# Reading a minibinder interface on a Nocardia TetR regulator

Our target is a TetR family transcriptional regulator from Nocardia, possibly just one domain of it.

Target sequence: MRGNDSGSDPKSVMRLGFELAIVLLDATEAVATQALERLEVAAGDWARDGVPIDTVQHAIHRGVKVSLDRIDPTGERGCADRAFLVDMLDLLTSTVSRAYVAAIQDP

The site is a largely helical surface, with hydrophobic side chains flanked by charged ones. Against it we have a 65-residue minibinder with three helices.

Starting binder: SRLLLAFFFLAFFAYYIIETMPEEAAEQVLEALEELAEEEEGEARELVEEAKREYRRRIRRRRRQ

Predicted structure:
């Protein structure tokens, strides 16, 4: 496997995803804001590399679908978990969209 | 729960790699998850182990054509 010039390798990208995931386990607002900022930077890099925004949005939705399959559909916790996943979907898609628009406007 | 949302982030990045990188990258994702599982304890380790199981299932489905 030869990287061409992306500067990102699969392990580094997966570790970034893990670092962002750990933020959610810690549950502090300052760390969560920092994680979204790191995602926005990464999405900007993806935009400059020519990755179609559709590809990124599909990955987000596949992640949501898998997560939804693991929610207990009954009770107050299931409802809260679904609502939070929808909120995260909104945040992530907005973050990616903002990064892509910014890349177009400030090449 | 927060473990669930953290799992969502891992799944998102794994699918991003599957969609954007060569087929060989799938093995590197598994290697990264295995390394993370050895580095972590408690809830973080549970998160990684669950992601590994889900990722293996998705790879197996894709390879069946």
């Amino acid at each position: 496997m030869r990287g061409n010039d992306s500067g990102s390798d699969p392990k580094s990208v997966m570790r970034l995803g893990f670092e962002l995931a750990i933020v959610l386990l810690d549950a502090t607002e300052a760390v969560a804001t920092q994680a979204l900022e790191r995602l926005e930077v990464a999405a900007g890099d993806w935009a400059r590399d020519g990755v179609p925004i559709d590809t990124v949005q599909h990955a987000i939705h596949r992640g949501v679908k898998v997560s939804l399959d693991r929610i207990d559909p009954t009770g107050e916790r299931g409802c809260a978990d679904r609502a939070f996943l929808v909120d995260m979907l909104d945040l992530l898609t907005s973050t990616v969209s903002r990064a892509y628009v910014a890349a177009i406007q400030d090449p | 729960s927060r473990l669930l949302l953290a799992f969502f982030f891992l799944a998102f990045f794994a699918y991003y790699i599957i969609e954007t990188m060569p087929e060989e990258a799938a093995e590197q994702v598994l290697e990264a998850l295995e390394e993370l599982a050895e580095e972590e304890e408690g809830e973080a380790r549970e998160l990684v182990e669950e992601a590994k199981r889900e990722y293996r299932r998705r790879i197996r489905r894709r390879r069946r054509q």

The binder's first helix runs along the site, while the other two reach target residues such as K11, R15 and R70. Every structure and outcome here comes from computational prediction of the interface, not from measurement. Each trial makes a substitution in the binder and is compared with the parent, meaning the best design so far.

## 1. L3A

We begin near the start of the first helix, where binder L3 rests against target L25. With alanine there, predicted binding is essentially unchanged, and we keep the parent. A3 only grazes L25, so the leucine's contact seems to contribute little.

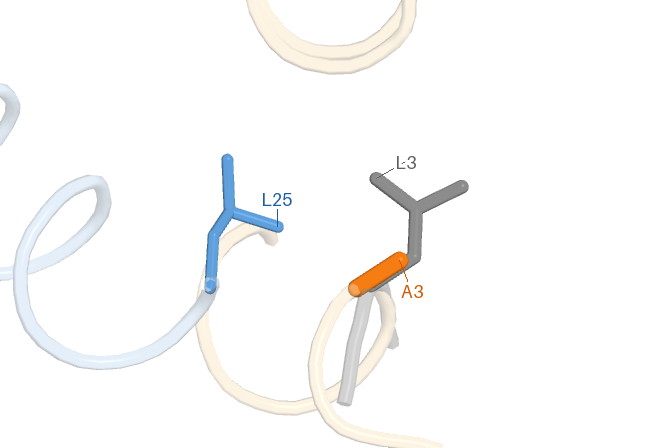
L3A beside target L25, with the old side chain in gray, the new one in orange and target residues in blue. In every panel, a dashed line is a polar contact in that particular model; the text counts only contacts that most of the models share.

## 2. F12W

Binder F12, in the same helix, sits among target L39, W46, V56, A59 and I60. Tryptophan ranks far worse, and the complex can no longer be modelled with confidence. We have no reliable new contacts to read, but the larger ring probably overfills this hydrophobic pocket.

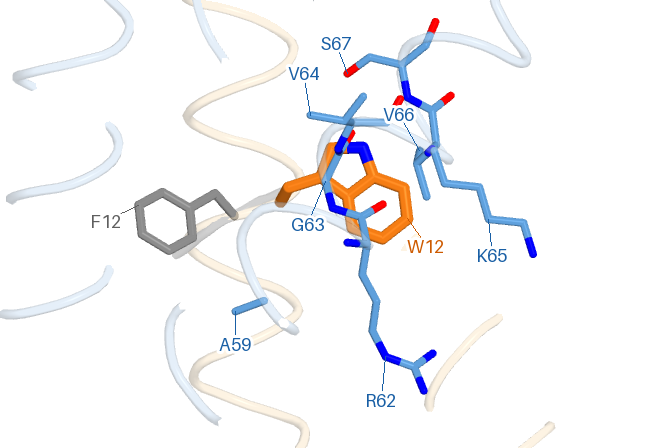
F12W laid onto the parent's pose, with target A59 and R62 through S67.

## 3. E40N

Next is binder E40, a loop residue lying against target F18. Asparagine improves predicted binding, so E40N joins the parent. N40 touches the same ring, and contacts alone don't explain the gain. Perhaps a neutral amide is easier to accommodate there than a charge, or suits the loop better.

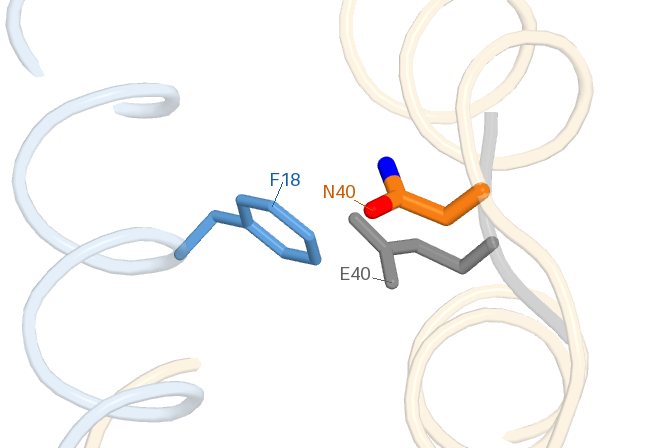
E40N next to target F18.

## 4. A44G

Binder A44, in the third helix, only brushes target F18, I22 and L25. The glycine variant ranks worse. Those faint contacts remain, although binder L10 loses target M14. Glycine tends to destabilize helices, so the cost may lie in the binder's own fold.

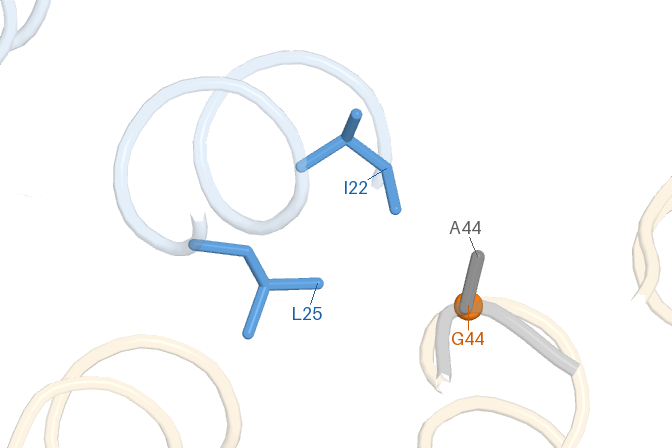
A44G with target I22 and L25.

## 5. L36N

In the second helix, binder L36 lies against target R15 and F18. Put asparagine here and the design ranks far worse, with no dependable placement on the target. A short polar amide is presumably a poor match for an aromatic ring and the aliphatic stem of an arginine.

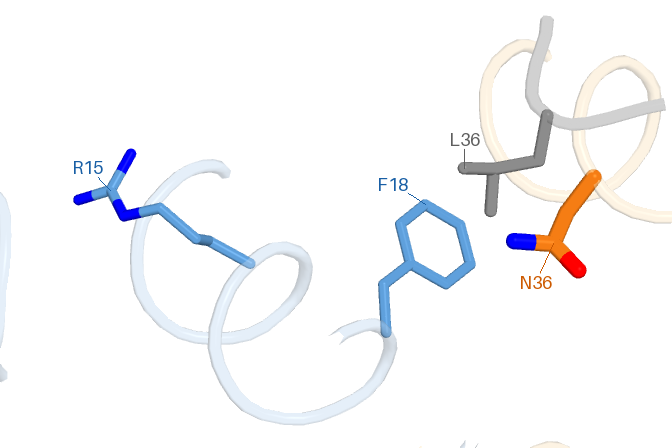
L36N with target R15 and F18.

## 6. F13I

Back on the first helix, binder F13 spans target V13, L16, G17, L20 and W46. The modelled interaction gets weaker with isoleucine. I13 keeps V13 and G17 and picks up M14, but lets go of L16, L20 and W46; binder F9 also loses target L20. The shorter, branched side chain apparently lacks the ring's reach.

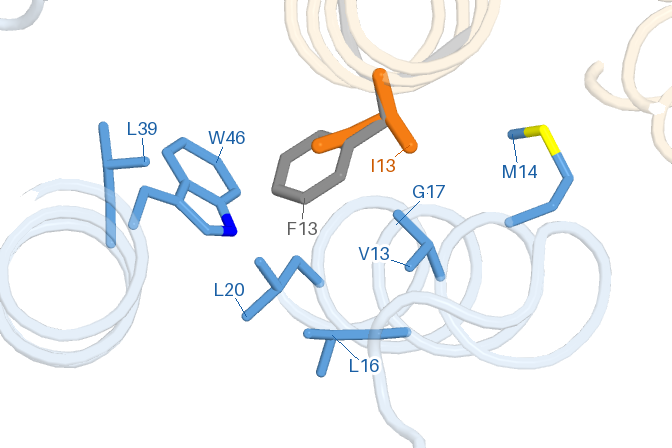
F13I among target V13, M14, L16, G17, L20, L39 and W46.

## 7. L10Y

Binder L10, a turn earlier, nestles against target M14, F18 and A21. Tyrosine ranks far worse, leaving the binder's position uncertain. A plausible reading is that a long, rigid ring with a polar tip cannot fit where leucine lies close to the target helix.

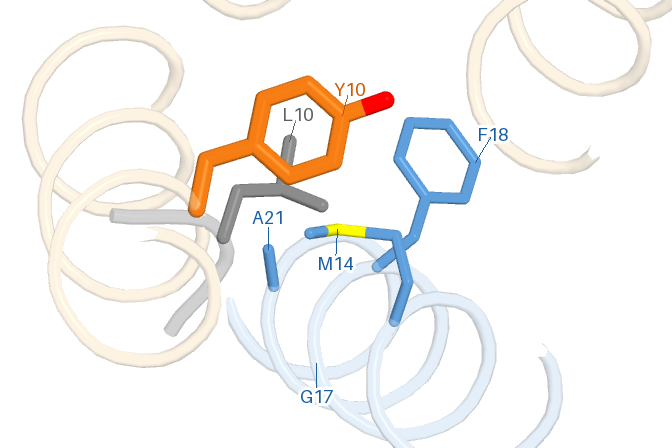
L10Y with target M14, G17, F18 and A21.

## 8. F9Y

Its neighbor, binder F9, meets target L20, A21, L24 and L92. Changing it to tyrosine reduces predicted binding. Y9 keeps all those partners, and binder F8 even gains target M88. The likely trouble is the hydroxyl, which adds length and polarity among side chains that cannot hydrogen bond with it.

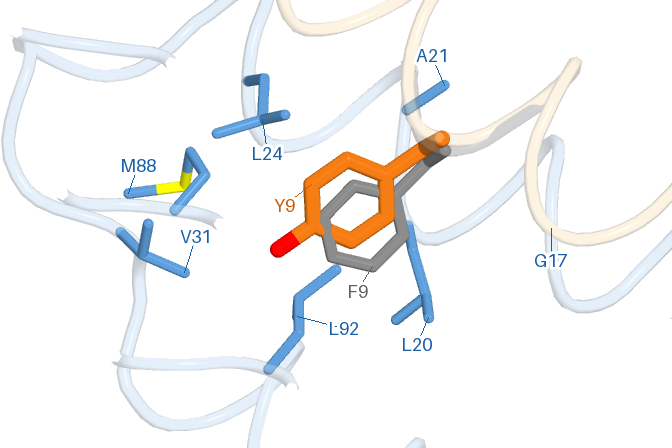
F9Y amid target G17, L20, A21, L24, V31, M88 and L92.

## 9. A32N

Binder A32 faces target K11 and M14 from the second helix. With asparagine, the design ranks worse. N32 retains both contacts, but around it binder E31 loses its salt bridge to target K11, binder Q28 leaves target P10, and binder M21 leaves target V13. The extra bulk may nudge this part of the binder away.

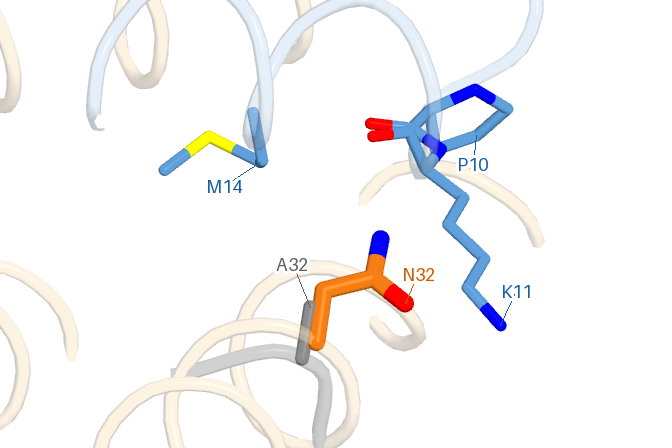
A32N near target P10, K11 and M14.

## 10. R2F

At the start of the first helix, binder R2 touches target A27 and hydrogen bonds to the backbone of L25 and A27. Phenylalanine makes the modelled interaction weaker. F2 merely skims target L24, the hydrogen bonds are gone, and binder M21 loses target V13. This spot appears to prefer a hydrogen bond donor to a hydrophobic ring.

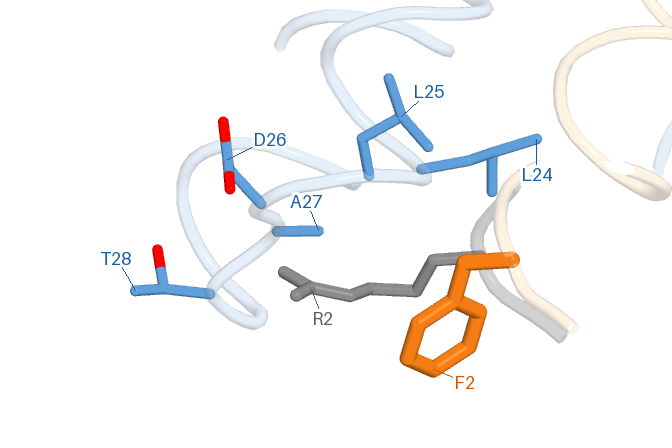
R2F alongside target L24, L25, D26, A27 and T28.

## 11. R58M

Binder R58, in the third helix, contacts target V66 and forms a salt bridge with D69. Methionine ranks better, and we carry R58M forward with E40N.

M58 has no salt bridge and hardly reaches V66. Elsewhere, binder Y15 gains target G63 and binder E19 gains target T55, while binder I17 loses target P10 and binder A32 loses target M14. The bridge seems dispensable, and the binder may settle a little differently without it, but these contacts give no clear explanation.

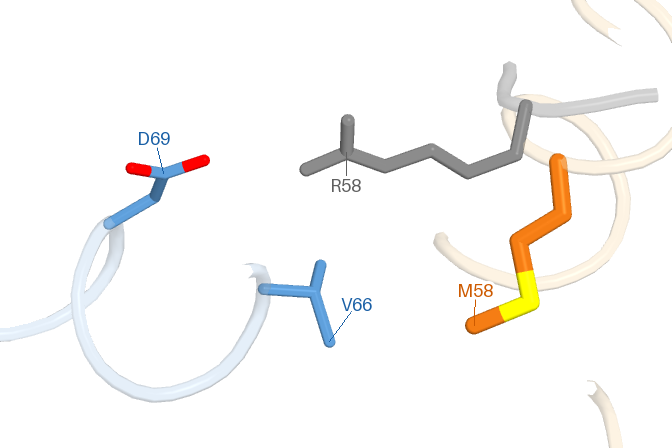
R58M with target V66 and D69.

## 12. L36A

We return to binder L36, against target R15 and F18, this time with alanine. Predicted binding is reduced, though a confident complex survives. A36 touches F18 but not R15, and several first-helix contacts shift. Taken with L36N, this suggests the position needs leucine's nonpolar bulk, and that shrinking it costs less than making it polar.

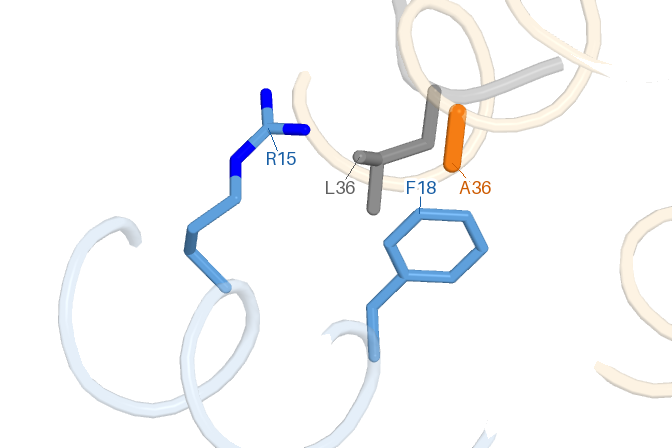
L36A with target R15 and F18.

## 13. F13W

Now tryptophan replaces binder F13, whose partners are target V13, L16, G17, L20 and W46. The variant ranks worse. W13 keeps them all and adds a hydrogen bond to the backbone of V13. Other contacts come and go, with binder F9 losing target L92 and binder Y16 losing target V13. If isoleucine is too short here, tryptophan may be large enough to displace its neighbors.

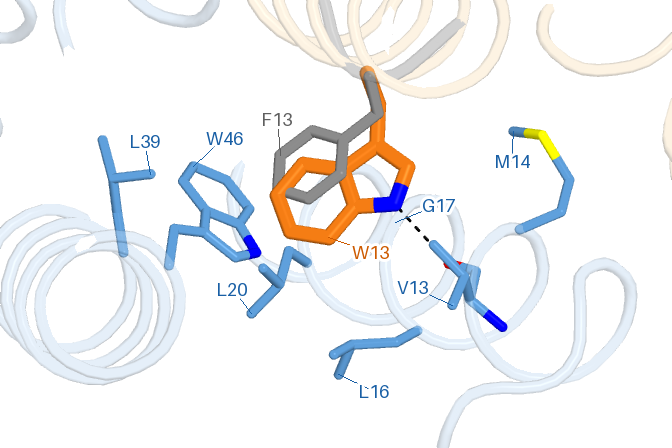
F13W among target V13, M14, L16, G17, L20, L39 and W46.

## 14. E19Y

Toward the end of the first helix, binder E19 touches target T55 and forms a salt bridge with R62. Tyrosine weakens the modelled interaction. Y19 spreads across T55, H58, A59 and R62, but the bridge disappears and binder Y15 loses target G63. Here, broader contact apparently cannot repay the lost charge pairing.

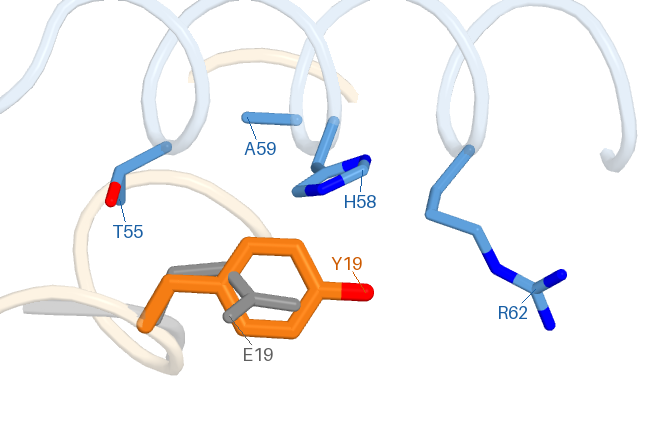
E19Y with target T55, H58, A59 and R62.

## 15. F9I

We revisit binder F9, set against target L20, A21, L24 and L92, and try isoleucine. The design ranks far better, and F9I enters the parent.

I9 holds the old partners and adds target M88. Nearby, binder F8 gains target L89, and binder L5 trades target L24 for L85. A compact aliphatic side chain probably lets the helix seat more snugly, which would also fit the poorer result with the longer, more polar tyrosine.

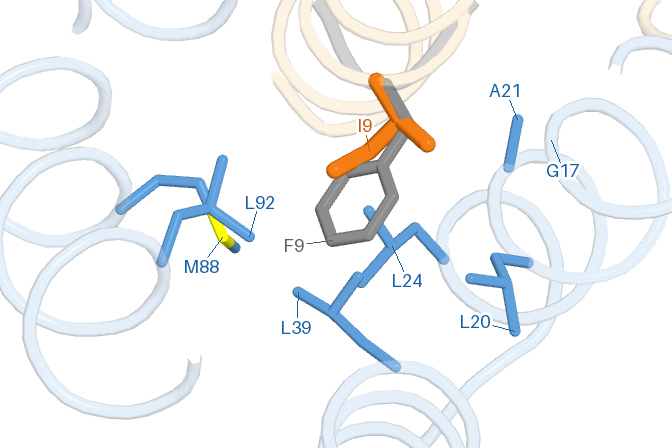
F9I amid target G17, L20, A21, L24, L39, M88 and L92.

## 16. F8L

Next door, binder F8 reaches target I60, G63, V64, L85, M88, L89 and L92. With leucine, predicted binding is greatly reduced, so the parent stays. L8 retains only V64 and L92. Among other shifts, binder S1 loses its backbone hydrogen bond to target D81, and binder L5 slips from target L85 back to L24. Leucine seems too small for this broad pocket.

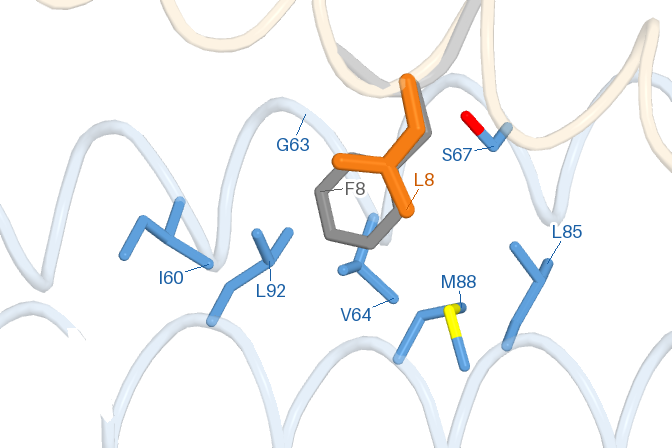
F8L with target I60, G63, V64, S67, L85, M88 and L92.

## What this target wants

Our best design is F9I/E40N/R58M. It ranks far better than the start, and its interface is predicted with confidence.

Final binder: SRLLLAFFILAFFAYYIIETMPEEAAEQVLEALEELAEENEGEARELVEEAKREYRRMIRRRRRQ

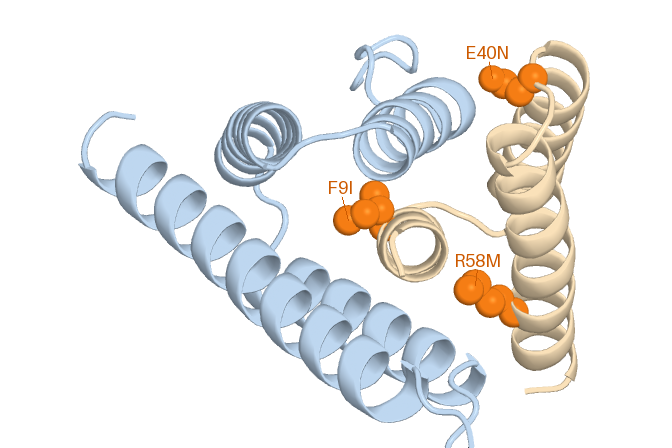
The final complex, with the target in pale blue, the binder in pale orange and the substituted side chains as orange spheres.

The predictions favor a hydrophobic first helix with side chains sized position by position. Binder position 8 wants phenylalanine for the pocket between target I60 and L92, whereas position 9 prefers isoleucine against target L20, L24 and M88. Binder L10 suits target M14, F18 and A21, and binder F12 and F13 suit the surfaces around target W46. On the second helix, the models favor leucine at 36 against target R15 and F18, and a small alanine at 32.

Around that core, they favor keeping binder R2 and the pairing of binder E19 with target R62, though the final model shows neither R2's hydrogen bonds nor E19's salt bridge. Neutral residues do better at binder positions 40 and 58, and position 3 tolerates alanine.

The predictions argue against larger rings at binder positions 9, 10, 12 and 13, smaller side chains at 8, 13 and 36, asparagine at 32 or 36, and glycine at 44. Throughout, a close fit appears to matter more than simply adding contacts.